# Anatomy of a nanobody interface on 7,8-dihydroneopterin aldolase

The surface covered by this nanobody was a largely helical patch of bacterial 7,8-dihydroneopterin aldolase, an enzyme of folate biosynthesis. Small and hydrophobic residues lay there among charged side chains and adjoining loops. Every structure and binding outcome described here was computed rather than measured.

Target sequence: MGQDKIILAGLEFYGFHGNHPAEQQLGQPFIVDLELYLDLEPAGRTDALEATVNYGQVYRLVQEIVTGRPYKLLEALAAAISDGILAGFPVDEVLVRVKKPRAPLPGSFDYAAVEIRRRRKE

Starting nanobody: EVQLVESGGGVVQPGGSLRLSCAASGFTLSGFMVYWYRQAAGIERELIASIIASDIRYYVDSVKGRFTISRDNSENTMYLQMNSLRAEDTGLYYCAANTIGGKYPPEDYWGQGTLVTVSS

Backbone model:
């Protein structure tokens, strides 16, 4: 049983998400990674654009959500992205990871992130 | 009072056309994601078309090229233009809406349905 997917990684947008007032006023970059699960065999066999997902449209959806109204929690932002993808694209399952680069502290982090996985309901 | 009300259903011959309307009241449809669902007898509702964020339009394969979803924000109404109708298009047609970031499938705003019958 295959686990074919389309990957969009490193989608960076500026947003105002966060529970802290400074985050809500100043904003910061957010990085989104996606895995879109669907059967890719028809697209691979036919070379037909309509047999796959238009990843330019996926990009624009994510951009609108991340640059739109603010969310306090990354979980809520990730859920909004996943629901939007399932509403508008023929995918069976989506993985959404939202990364929040953090302000420098003593020591270093690459990011904190939330990752969720959602399936299209039967 | 918040409502979606469909209209425009009816009986049509194969190959014919219908235009369904869905008027929103009690809220402003602009800024919402909007959907058309179809329910044939004995099966679950299926999404057939949507307008989601960034005005991205989606159609299931069975209606692509034949149906067009649209909205008119000045009239607070969305539409489904159905061309080249087939017998398998027979069913109840529902409109639905939710905010960007709302749950999928939509839960909050549903119409009552309008019946489309395609028969000779």

Numbering runs sequentially along each chain and follows no antibody scheme. At the outset, the binder's CDR2 loop spanned target residues from Gln57 to Glu64 and from Ala87 to Pro90, while CDR1 and CDR3 converged on target Ala87. Each design was built from the running best, initially this nanobody, and compared with it.

## CDR2, CDR3 and the helical face

Tyr104Asn replaced a CDR3 ring that rested against target Asp83, Leu86 and Ala87. The substitution left the nanobody a weaker predicted binder. No reliable pose emerged, but a short polar amide probably could not cover the helix as the ring had.

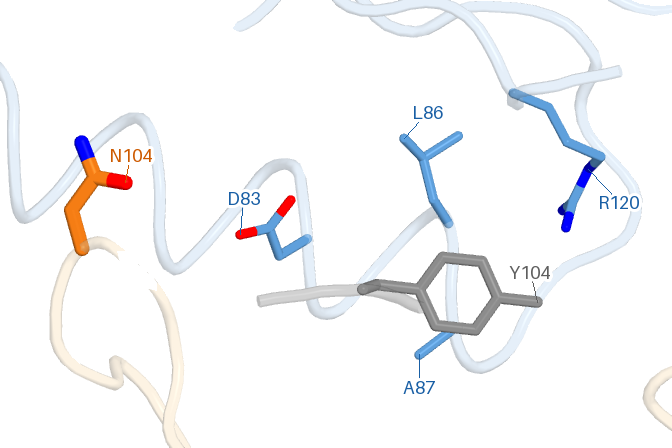
Tyr104Asn laid onto the earlier pose, with the old side chain gray, the new one orange, and target Asp83, Leu86, Ala87 and Arg120 blue. The close-ups each come from a single predicted structure, whose polar contacts are dashed; the discussion ignores those that don't recur across predictions.

Ile52Thr altered a CDR2 side chain that touched target Leu61, Ala87 and Gly88. Relative to the running best, it made the modelled interaction neither clearly stronger nor weaker, and it was not kept. The binder took a different pose, with Thr52 lying against target Glu64 and hydrogen-bonding to it. That polar contact may have offset the lost hydrophobic packing.

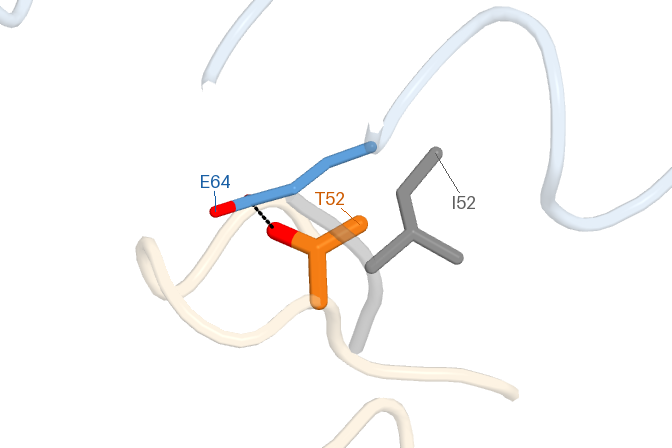
Ile52Thr beside target Glu64, with the old binder laid onto the new pose.

Gly102Asn added a side chain where CDR3 only grazed target Asp83. Assessed against the target, the variant showed a loss in predicted affinity. Its placement was uncertain; perhaps the loop needed the backbone freedom of glycine.

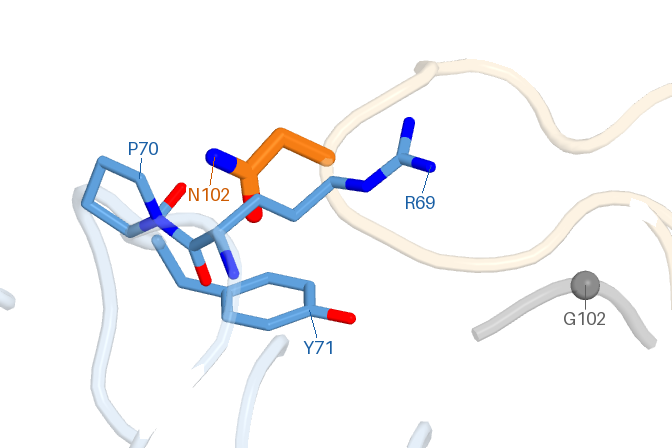
Gly102Asn laid onto the earlier pose, near target Arg69, Pro70 and Tyr71.

Met33Ser+Ala53Phe changed a CDR1 methionine without a stable target contact and a CDR2 alanine that lay against target Glu64. The pair left the nanobody a weaker binder in the prediction. No dependable pose resulted, and this design alone could not assign the loss to either substitution.

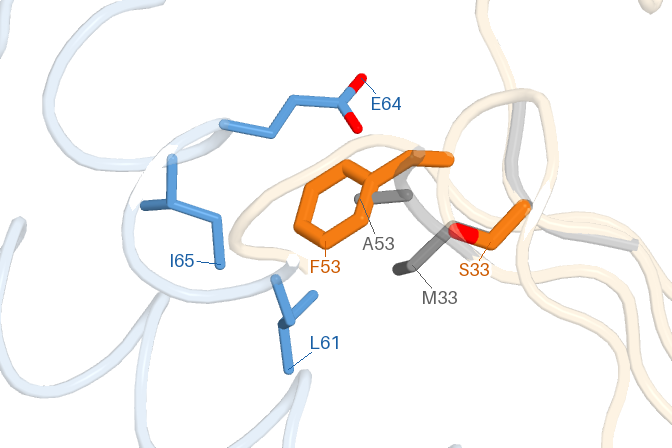
Met33Ser+Ala53Phe laid onto the earlier pose, with target Leu61, Glu64 and Ile65.

Tyr104His put a different ring in place of the tyrosine covering target Asp83, Leu86 and Ala87. It made the computed interaction weaker than that of the running best, and the binding geometry was unresolved. Since histidine and asparagine both fell short, the position seemed to favor tyrosine's larger, more hydrophobic face.

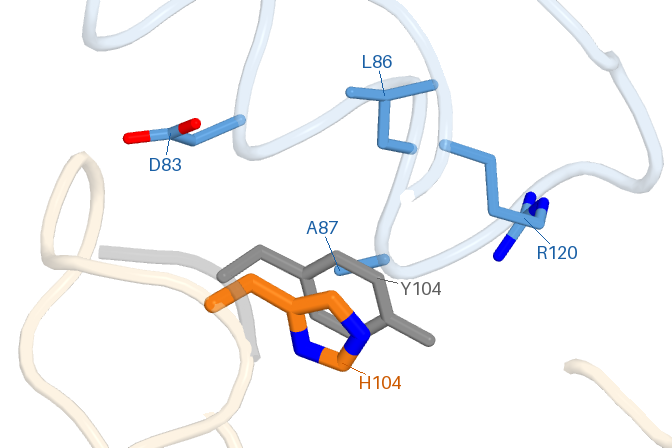
Tyr104His laid onto the earlier pose, with target Asp83, Leu86, Ala87 and Arg120.

Ala53Ser+Lys103Tyr added a hydroxyl beside target Glu64 and replaced a CDR3 lysine that brushed target Asp83. The result was a loss in predicted affinity. With no trustworthy pose, contacts could not show which substitution was responsible.

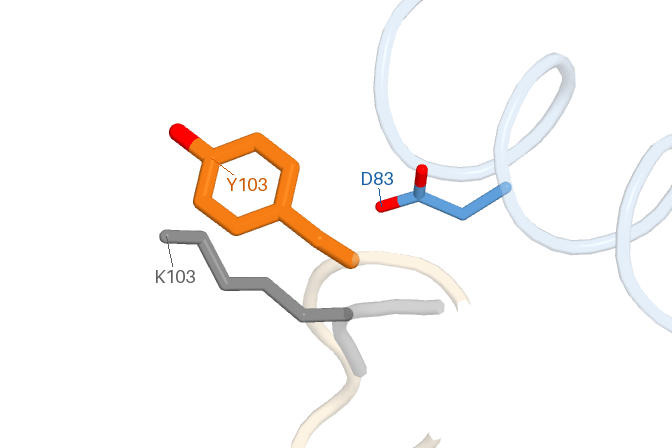
Lys103Tyr laid onto the earlier pose, beside target Asp83.

Ile52Asn+Tyr58Gly exchanged the isoleucine on target Leu61, Ala87 and Gly88 and the tyrosine on target Gly88, Phe89 and Pro90. Together they left a weaker predicted binder that could not be placed with confidence. Stripping so much nonpolar surface from CDR2 was a plausible cause, though the individual effects were inseparable.

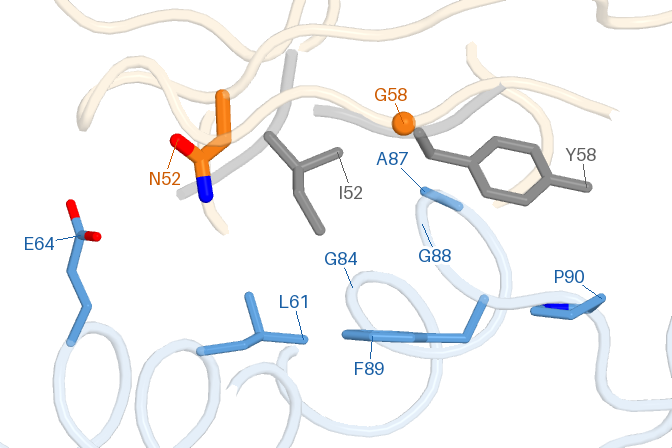
Ile52Asn+Tyr58Gly laid onto the earlier pose, with target Leu61, Glu64, Gly84 and Ala87 through Pro90.

## The region around target Glu64

Ala53Phe+Lys103Gly enlarged the binder residue on target Glu64 and removed the side chain that skimmed target Asp83. Relative to the running best, the pair weakened the modelled interaction. The pose was doubtful. Glycine might have loosened CDR3, but this comparison did not isolate it.

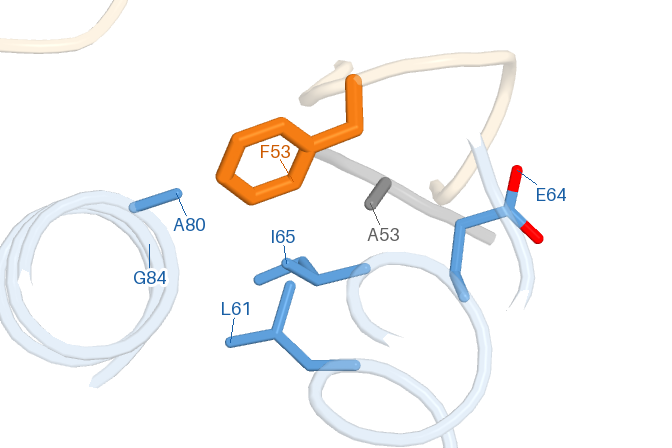
Ala53Phe with target Leu61, Glu64, Ile65, Ala80 and Gly84.

Ile100Leu moved the branch point of a CDR3 side chain in glancing contact with target Glu64, Ile65 and Tyr71. The variant lost predicted affinity, so the starting nanobody remained the running best. No reliable contacts were available to explain why so modest a change mattered.

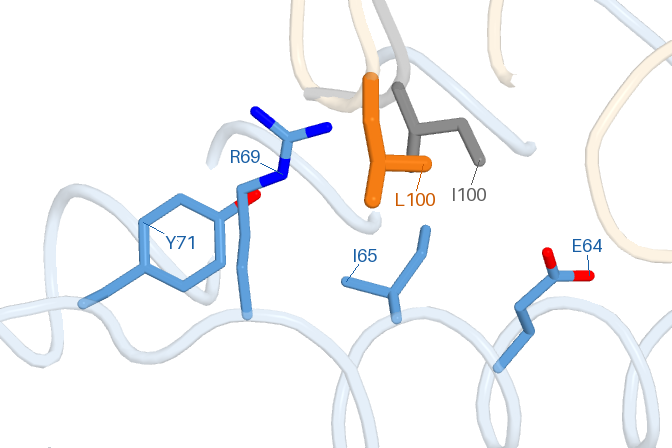
Ile100Leu laid onto the earlier pose, with target Glu64, Ile65, Arg69 and Tyr71.

Ala53Phe, by itself, replaced the methyl group resting on target Glu64. It left the nanobody a stronger predicted binder, and this design became the running best. The ring lay against target Arg60, Leu61 and Glu64, probably burying the leucine and the aliphatic stems of its charged neighbors.

Elsewhere, binder Asp55 gained a salt bridge to target Arg60, binder Tyr58 reached target Arg120, and the backbone of binder Tyr104 hydrogen-bonded to target Asp83. In exchange, binder Ile52 left target Ala87 and Gly88, and binder Ser54 lost its backbone hydrogen bond to target Glu64. In hindsight, Met33Ser and Lys103Gly appeared to be the liabilities in the earlier pairs, at least alongside Phe53.

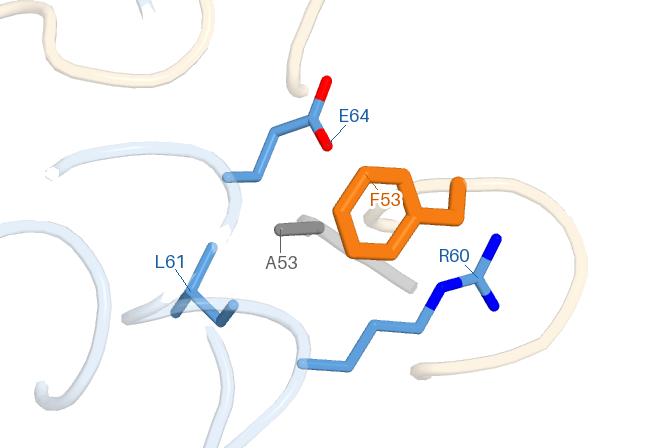
Ala53Phe with target Arg60, Leu61 and Glu64, the old binder laid onto the new pose.

## The polar edge at target Gln57 and Arg60

Asp55Lys reversed the charge of the CDR2 residue that paired with target Arg60 and hydrogen-bonded through its backbone to target Gln57. Against the running best, it made the predicted interaction far weaker and was dropped. No convincing pose remained, most likely because a salt bridge had given way to repulsion between positive charges.

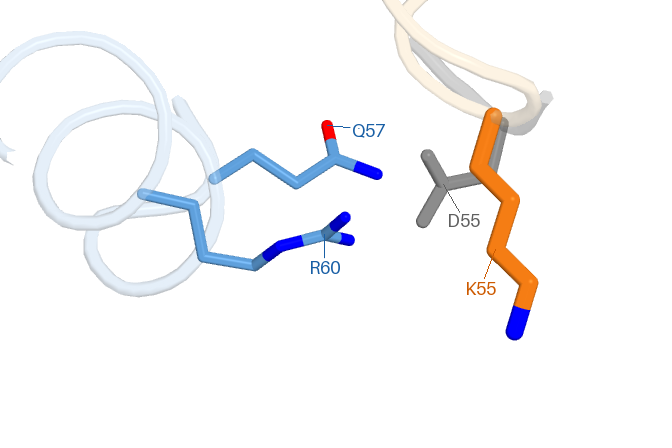
Asp55Lys with target Gln57 and Arg60.

## The CDR1 side of the interface

Val34Leu lengthened a binder side chain that had no persistent contact with the target. The variant showed a large gain in predicted affinity and was carried forward with Phe53. Leu34 made no lasting contact either, although binder Ile52 returned to target Gly88. The contacts hardly explained an effect of this size; better packing within the nanobody may have steadied its loops.

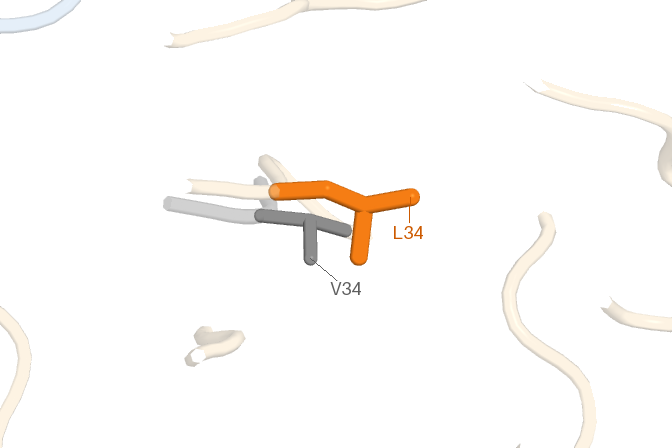
Val34Leu, with no target residue close enough to be drawn.

Tyr35Thr shortened the neighboring binder residue, which leaned on target Ala87. It left the nanobody a far weaker predicted binder, so the tyrosine stayed. The pose was indeterminate, but threonine was probably too short to reach an alanine, which projects little from its helix.

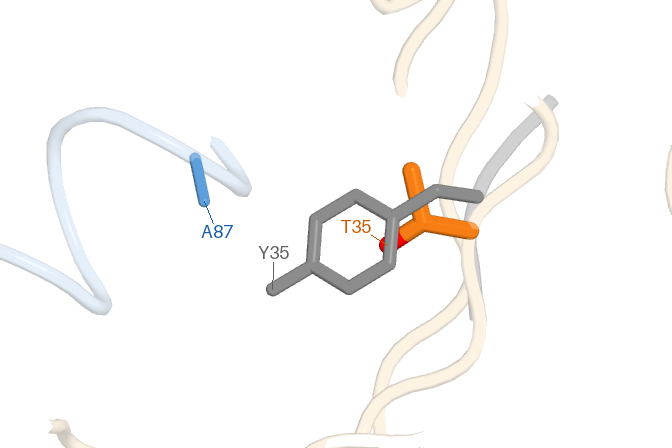
Tyr35Thr with target Ala87.

## The helix end at target Gly88

Tyr58Arg replaced the CDR2 ring lying across target Gly88, Phe89, Pro90 and Arg120. The modelled interaction was about as strong as that of the running best, which stayed unchanged. Arg58 retained packing against target Gly88 and Phe89 and hydrogen-bonded to the backbone of target Leu86. That bond may have balanced the reduced packing and the nearby like charge of target Arg120.

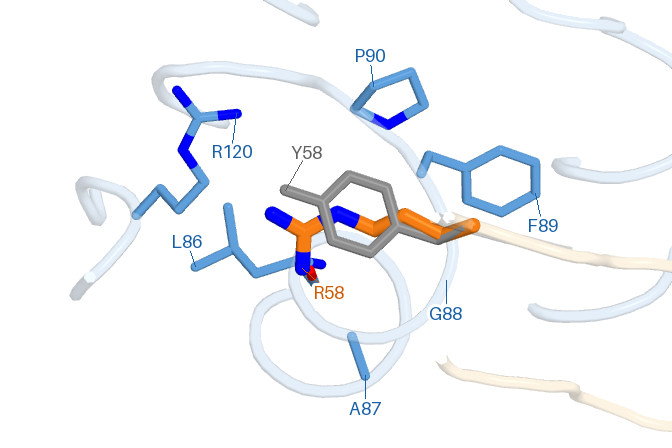
Tyr58Arg with target Leu86 through Pro90 and Arg120.

Arg57Lys+Thr99Pro changed a CDR2 arginine in marginal contact with target Gly88 and a CDR3 threonine with no consistent target partner. The design gained predicted affinity and became the running best. Lys57 remained marginal and Pro99 had no steady partner, yet binder Asp55 added a hydrogen bond to target Gln57, and binder Ile56 settled against target Gly88. The benefit was presumably indirect, perhaps through proline stiffening CDR3, but neither substitution was tested alone.

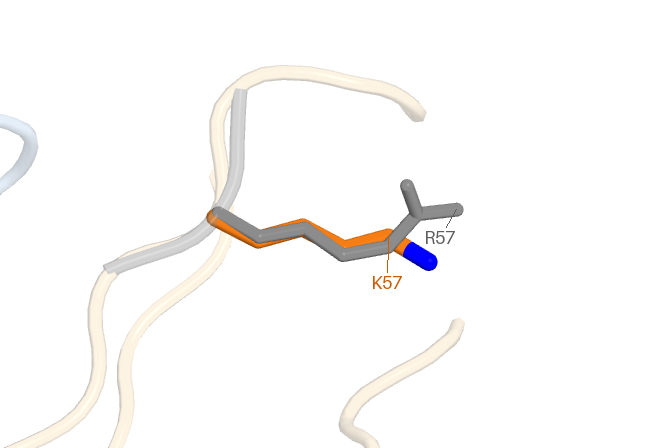
Arg57Lys, with no target residue near enough to be shown.

## The assembled interface

The best design overall carried Val34Leu+Ala53Phe+Arg57Lys+Thr99Pro. Its interface was modelled with confidence, and it was predicted to bind far better than the starting nanobody.

Final sequence: EVQLVESGGGVVQPGGSLRLSCAASGFTLSGFMLYWYRQAAGIERELIASIIFSDIKYYVDSVKGRFTISRDNSENTMYLQMNSLRAEDTGLYYCAANPIGGKYPPEDYWGQGTLVTVSS

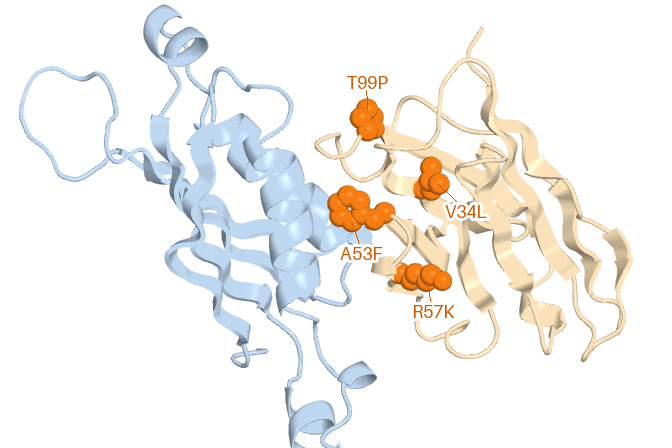
The final complex, with the target pale blue, the binder pale orange and the side chains that differ from the start as orange spheres.

The predictions favored broad aromatic side chains against this target's helices: binder Phe53 over target Arg60, Leu61 and Glu64, and binder Tyr35 and Tyr104 around target Ala87. They also favored an acidic residue at binder position 55, facing target Arg60 and Gln57. Binder Ile52, Ile56 and Tyr58 packed around target Gly88, though threonine at 52 or arginine at 58 did about as well, each with a new hydrogen bond. Binder Ser50 hydrogen-bonded to the backbone of target Ala87, binder Ile100 lay on target Glu64, and the backbone of binder Gly101 hydrogen-bonded to target Tyr71.

Behind these contacts, the models preferred Leu34 and the Lys57 and Pro99 pair in the binder, with Gly102 and probably Met33 and Lys103 left intact. They disfavored smaller polar side chains at 35 and 104, a positive charge at 55, leucine at 100, and the loss of nonpolar surface at 52 and 58 together.